The target is a flagellin-specific chaperone FliS-like protein from Sphingomonadaceae.

Target sequence: MFMSNGYGSAPGGAKFRYQTVDVAARVEGATPHRLVGILFEELMKALEIMAAAQRANNSVKAIDKQARASNILLALETSLDFRNGGEIALNLSRVYRECRRLVLSGGRDGKPELVDQARSHLAGIVEAWEAIG

Starting minibinder sequence: SEFERVKDRIMRKIREAEGMSPEERLSTIRRLMLIAFIELLDAEDNAESEEDEEEIEEFKEFLAYLRELYEEFKEEAEQ

Computed backbone of the complex, before any changes:
Amino acid sequence: MFMSNGYGSAPGGAKFRYQTVDVAARVEGATPHRLVGILFEELMKALEIMAAAQRANNSVKAIDKQARASNILLALETSLDFRNGGEIALNLSRVYRECRRLVLSGGRDGKPELVDQARSHLAGIVEAWEAIG
Amino acid sequence: SEFERVKDRIMRKIREAEGMSPEERLSTIRRLMLIAFIELLDAEDNAESEEDEEEIEEFKEFLAYLRELYEEFKEEAEQ
């Protein structure tokens, strides 16, 4: 018959179910700073997978993750508030533009080292962004 | 559907912002576009069926609409 469910309480352990958090709950009430942080996480993951896919000669996955990374970069660029963001917005814009260039060239030329270079630029930004928040 | 719930929530917040200043409305639409985009990314991660792919296209169309609103709000704030 059934497993009544595998969701029941495990003795001494975290319940499996509460580890599954719906995206709407994660973004409800989130500050712009937190929303941008989520996008940085997703961008870094997409670029990591893209570079790995290129090294494995999995062009279908590499192209898919390149498109995702490019779309995240566009969303990040659109989110910039130059009126109130000052030098931070300008610096982010420059990094996003350089990362977009590296991802395009890395995808076109099959060069995962260019994708890794974009990741390196972004890693510095991610650390600085979290320190501000 | 998950898309319809997200769309309805976002549209409600846009309507609630109608009485705000142009700058506040612009700030609001920026935040809502980020939310809609994150929901799209989640939909992409969980897509398994043709119905899921159709939902992704609905999210993309909605994001295009929000981008048009963003441009309108941006123009109003720059005046």

All structures and binding outcomes here are computational predictions, not laboratory measurements.

What happens to binding when the binder takes the swaps R30Y, F37Y and L41E?

Prediction: It likely drops sharply, so the starting design remains the reference, the best design so far. No reliable pose emerges. In the reference, all three positions lie on helix 2: R30 forms a salt bridge with target D81, F37 rests on target L39, N71, I72 and A75, and L41 meets target E42, R68 and I72. Losing the salt bridge, burying a hydroxyl or putting an acid near target E42 could each be costly.

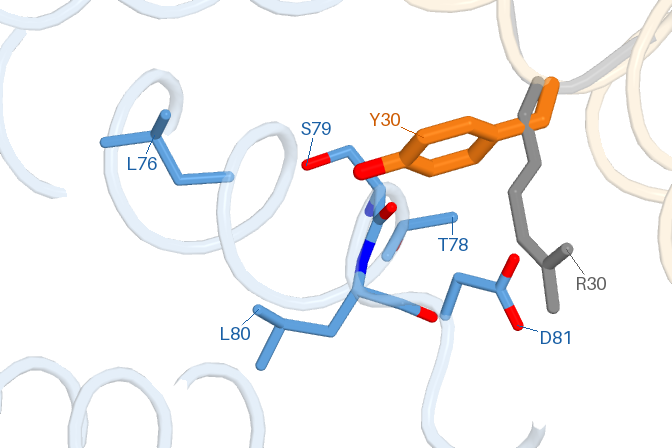
R30Y, laid onto the earlier pose, near target S79, L80 and D81, with the old side chain gray, the new one orange and target residues blue. Here and below, any dashes link polar atoms that lie close in one sampled model; the text goes by what most predictions agree on, which may be fewer bonds.

Is the R67I candidate worth pursuing for binding?

Prediction: No, it binds far worse and is dropped. On binder helix 3, arginine only grazes target T78, and isoleucine only grazes target L74. Elsewhere, binder E23 loses its hydrogen bond to target N84 and binder F37 loses touch with target L39 and N71, while other contacts form. The interface may be shifting, but the contacts at position 67 do not explain so large a loss.

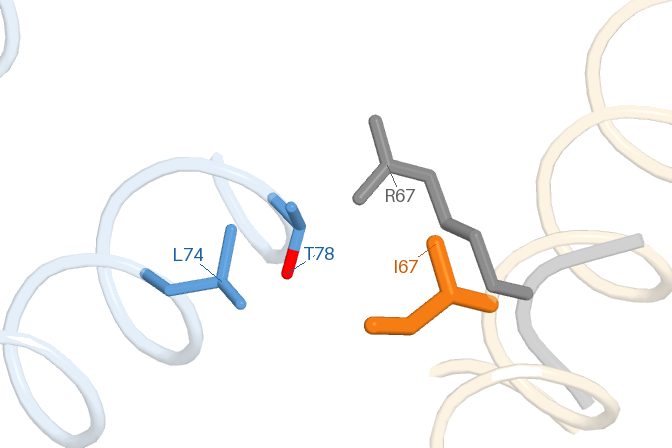
R67I beside target L74 and T78.

What's the likely effect of R30M, R31Q and L34F together?

Prediction: Likely a large loss in binding, and the reference stays. The candidate has no dependable pose. Methionine cannot keep the salt bridge to target D81, and phenylalanine may crowd the spot where leucine meets target L35 and S79. Binder R31 makes only glancing contact to begin with, but no swap can be singled out.

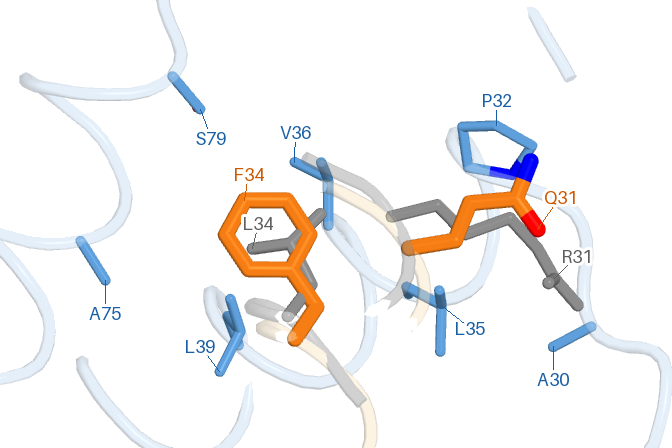
L34F and R31Q near target P32, L35 and S79.

What happens to binding in the E39I candidate?

Prediction: It likely goes up, and this candidate becomes the reference. The glutamate on binder helix 2 lies against target V23 and hydrogen-bonds to the backbone of target A24. Isoleucine gives up that bond and packs against target A24 and V27. This patch is nonpolar, so it plausibly suits a hydrocarbon side chain better than a charge that must shed water. The binder's N-terminal end also gains contacts with target F16, T20 and V21.

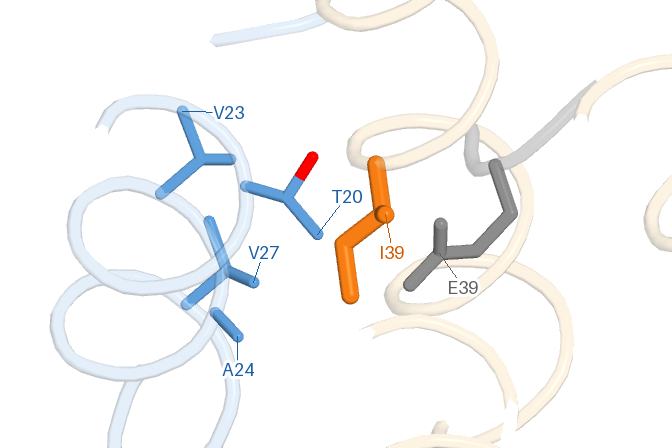
E39I among target T20, V23, A24 and V27.

Is the D52E candidate worth pursuing for binding?

Prediction: Not for binding; it's about unchanged, and the reference stands. Either acid on binder helix 3 leans on target F16, so the extra methylene appears to add little. Binder E48 loses its salt bridge to target K15 with no evident net cost.

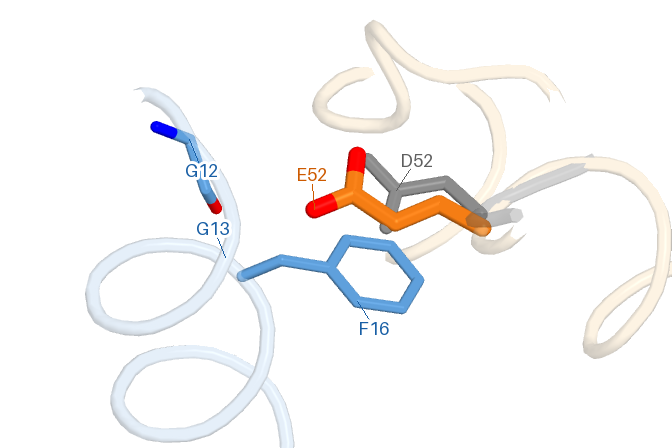
D52E near target G12, G13 and F16.

What's the likely effect of F37M?

Prediction: Likely no real change, so F37 is kept. Methionine covers the same target residues as phenylalanine: L39, N71, I72 and A75. This suggests that a flexible nonpolar chain can fill the site about as well as an aromatic ring.

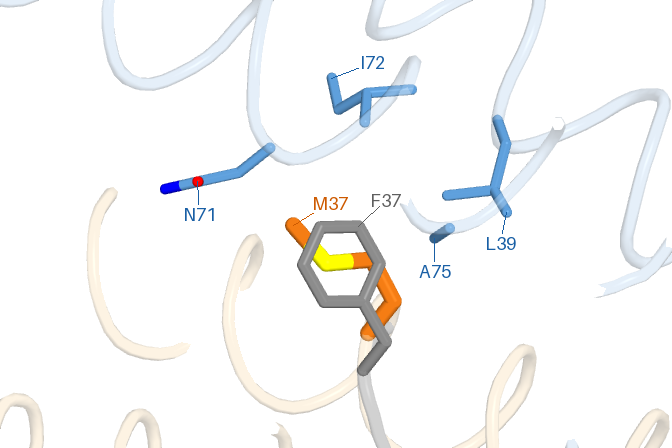
F37M against target L39, N71, I72 and A75.

What happens to binding with M33L, I38V and N46E combined?

Prediction: It likely goes down, and none of these helix 2 swaps is kept. Binder position 33 just brushes target T78 either way. The smaller valine at 38 keeps target I38 and L39 but trades L35 for V27. Binder N46 rests on target Q19, whereas glutamate finds no steady partner, and binder I56 also leaves target F16. Looser packing around target F16 and Q19 may contribute, though the swaps are not separated.

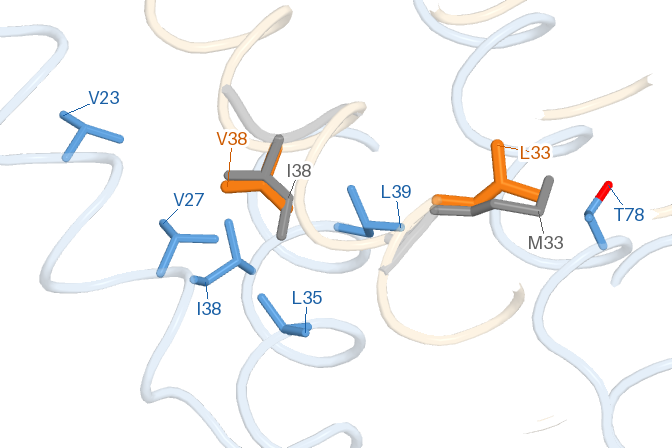
I38V and M33L with target V27, L35, I38, L39 and T78.

Is the R30K candidate worth pursuing for binding?

Prediction: Not for binding; it comes out about level, so R30 stays. Arginine lies against target S79 and D81 and forms a salt bridge with the latter. Lysine instead hydrogen-bonds to the backbone of target L80. That salt bridge thus seems dispensable when another long, positive side chain grips the same loop.

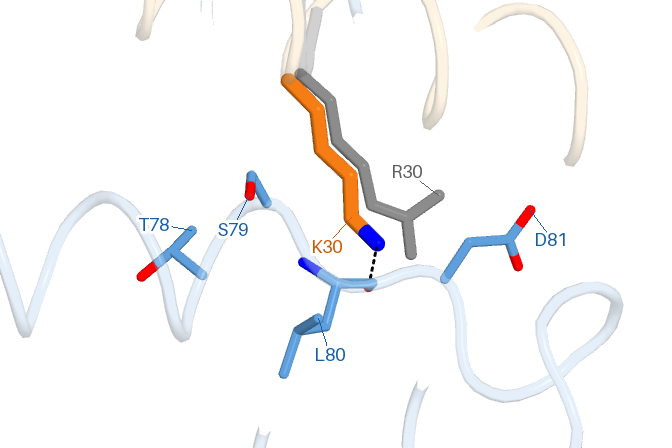
R30K beside target T78, S79, L80 and D81.

What's the likely effect of R31F, L34A and D45N together?

Prediction: Likely a large loss in binding, leaving the reference in place. No convincing pose is found. In the reference, binder R31 touches target P32 and hydrogen-bonds to the backbone of target E28, L34 covers target L35 and S79, and D45 pairs with target R68. Alanine could leave a cavity and asparagine removes the charge pairing, but the blame cannot be divided.

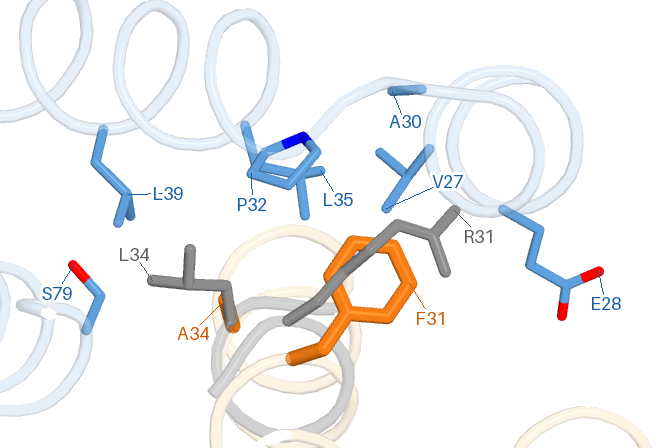
R31F and L34A near target E28, P32, L35 and S79.

What happens to binding with E2V, R5E and R31Y combined?

Prediction: It likely goes up, and all three swaps join E39I in the new reference. At the binder's N-terminus, valine keeps target R17 and T20 and trades V21 for F16. Position 5, on helix 1, has no steady target contact before or after. Tyrosine at 31 keeps target P32, adds L35, and hydrogen-bonds to the backbone of A30 where arginine bonded to that of E28. Better nonpolar packing at 2 or 31 is a plausible cause, though neither is tested alone.

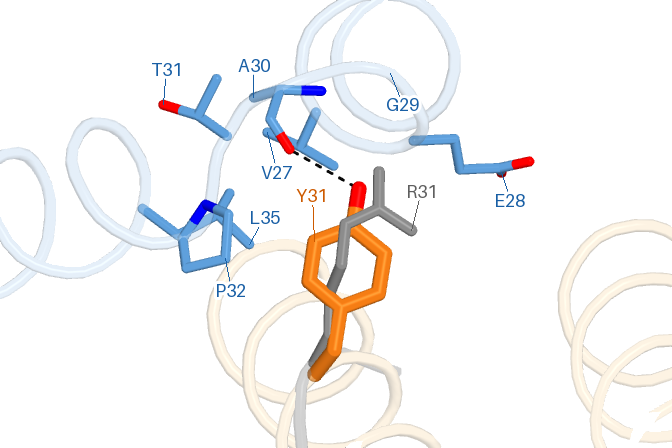
R31Y near target E28, A30, P32 and L35.

Is the candidate with F37H, I38L and L41F worth pursuing for binding?

Prediction: No, it binds worse and is set aside. Histidine at 37 keeps only target A75, losing L39, N71 and I72. Leucine at 38 holds the old contacts and adds target V27, while phenylalanine at 41 leaves target E42 and spreads onto L39 and N71. Since methionine is tolerated at 37, the smaller, more polar histidine is a suspect, although crowding by the ring at 41 is also possible.

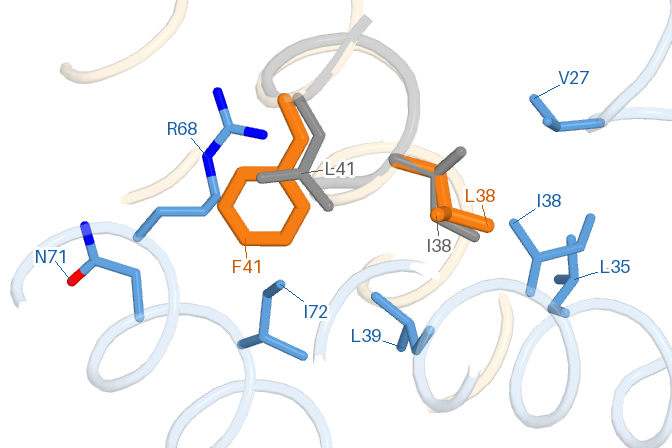
L41F and I38L among target L35, I38, L39, R68 and I72.

What's the likely effect of I38T?

Prediction: Likely no real change, and the binder keeps isoleucine. Threonine still meets target L35 and I38, gains V27 and lets go of L39, which binder L41 now touches. Its similar branched shape and its neighbor's help may make up for the smaller, more polar side chain.

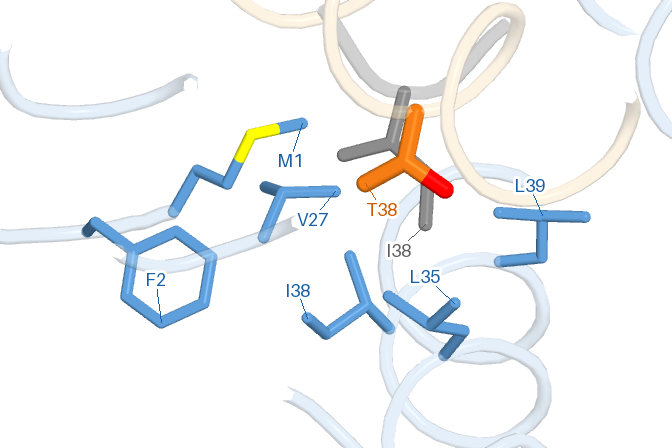
I38T near target V27, L35, I38 and L39.

What happens to binding in the D42S candidate?

Prediction: It likely stays put, as does the reference. Aspartate on binder helix 2 touches target M1 and V23, and serine retains only V23. The acid has no salt bridge to lose, which may be why a small neutral residue serves as well.

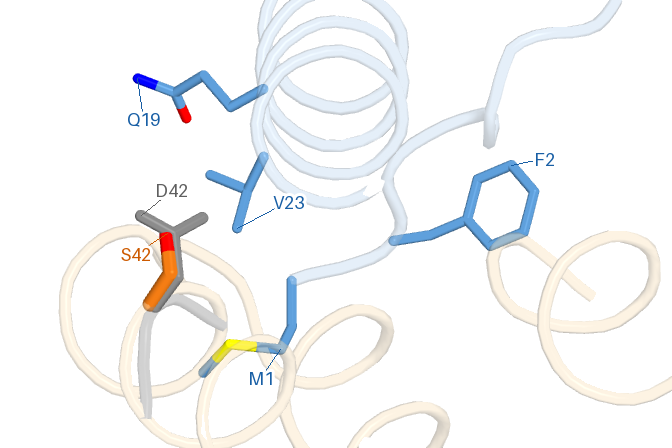
D42S near target M1, Q19 and V23.

Is the candidate with V2A, E44V and N46H worth pursuing for binding?

Prediction: No, it binds worse and is not carried forward. Alanine at 2 still reaches target F16, R17 and T20, though with less surface to offer. Valine at 44 gives up the salt bridge to target R68 and gains nothing, and histidine at 46 keeps target Q19 but loses F16. The broken charge pair and thinner cover on target F16 are both credible causes.

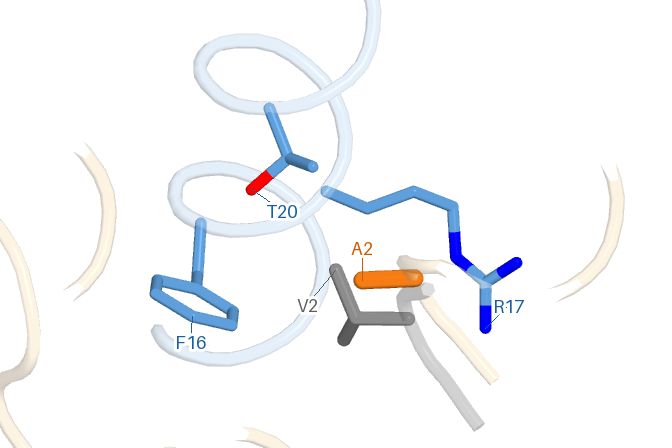
V2A beside target F16, R17 and T20.

What's the likely effect of R30G, I38T and E55D together?

Prediction: Likely a loss in binding, so the reference holds. Glycine at 30 gives up the contacts with target S79, L80 and D81 and merely skims F82, and binder E23 loses its salt bridge to target R83. Threonine at 38 again trades target L39 for V27, while position 55 on helix 3 loses only a faint touch on target F16. Because I38T alone is neutral, R30G is the likeliest cause: glycine has no side chain to hold the target loop and tends to destabilize helices.

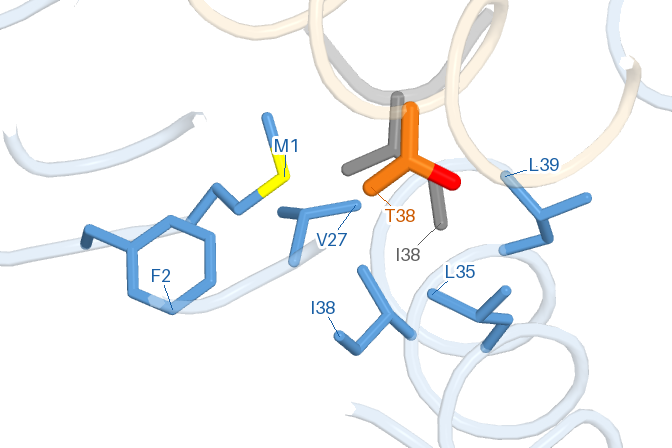
I38T with target V27, L35, I38 and L39.

What happens to binding in the E48V candidate?

Prediction: It likely stays about the same, so E48 remains. This binder loop residue forms a salt bridge with target K15, whereas valine has no lasting contact. The pair probably contributes little, as is common for charges exposed to water.

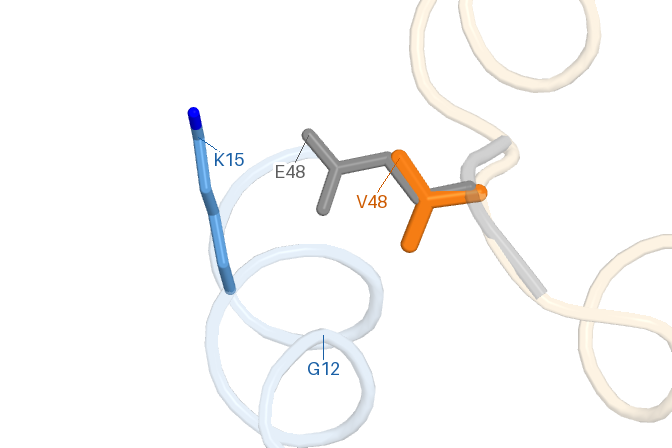
E48V near target G12 and K15.

Is the candidate with E23Y, E44Y and D45I worth pursuing for binding?

Prediction: No, it binds far worse and is dropped. It yields no trustworthy pose. In the reference, binder E23 pairs with target R83 and hydrogen-bonds to N84, while binder E44 and D45 both pair with target R68. Removing these acids strips charge pairing from both ends of helix 2, which probably outweighs any relief from having E23 near target D81 and D45 near target E42.

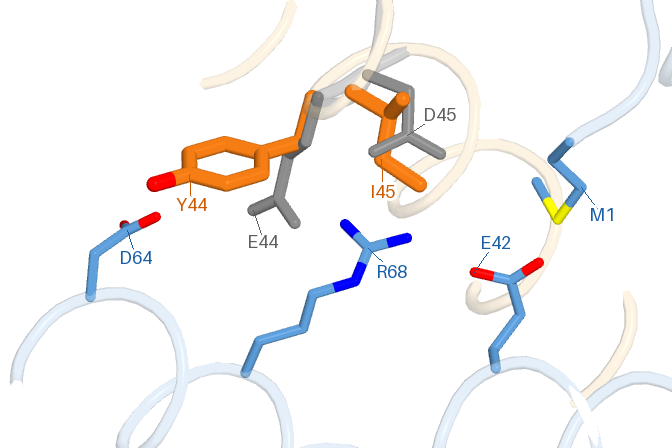
D45I and E44Y, laid onto the earlier pose, near target E42, D64 and R68.

What's the likely effect of E78Q?

Prediction: Likely no real change, and the swap is not kept. At the end of binder helix 3, glutamate and glutamine alike scarcely reach target R83, so the charge has little apparent role.

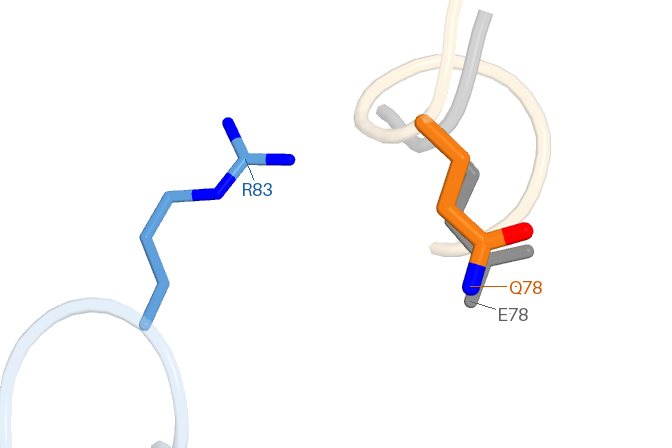
E78Q beside target R83.

The best design overall carries E2V, R5E, R31Y and E39I. It is predicted to bind far better than the starting design, with a confidently modelled interface.

Final sequence: SVFEEVKDRIMRKIREAEGMSPEERLSTIRYLMLIAFIILLDAEDNAESEEDEEEIEEFKEFLAYLRELYEEFKEEAEQ

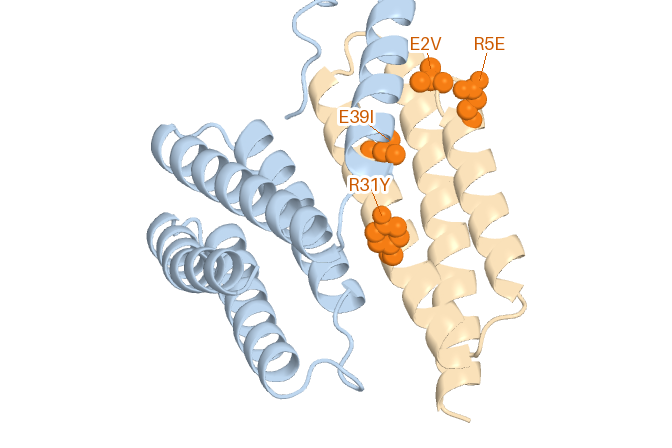
The final complex, with the target pale blue, the binder pale orange and the side chains that differ from the start as orange spheres.

For this target, the predictions favor a nonpolar face on binder helix 2, made of L34, I35, F37, I38, I39 and L41, laid over target V23, A24, V27, L35, I38, L39, I72 and A75. The clearest lesson is isoleucine in place of glutamate at binder position 39, the only swap to improve predicted binding on its own. Position 37 accepts phenylalanine or methionine, and 38 tolerates threonine. Tyrosine at 31 and valine at 2 add nonpolar contact with target L35 and F16, though they are favored only as a group with R5E.

Around that core, the predictions favor keeping the binder's acids at 44 and 45 facing target R68, its acid at 23 facing target R83, and arginine or lysine at 30 against the target's L80 and D81 loop. Binder positions 42, 48, 52 and 78 are indifferent to the swaps tried.

The predictions argue against isoleucine in place of binder R67, for reasons the contacts leave unclear. With less certainty, because these swaps come only in combinations, they also argue against glycine at 30, shrinking or enlarging L34, polar rings at 37, an acid or a bulky ring at 41, and removing the acids that face the target's arginines.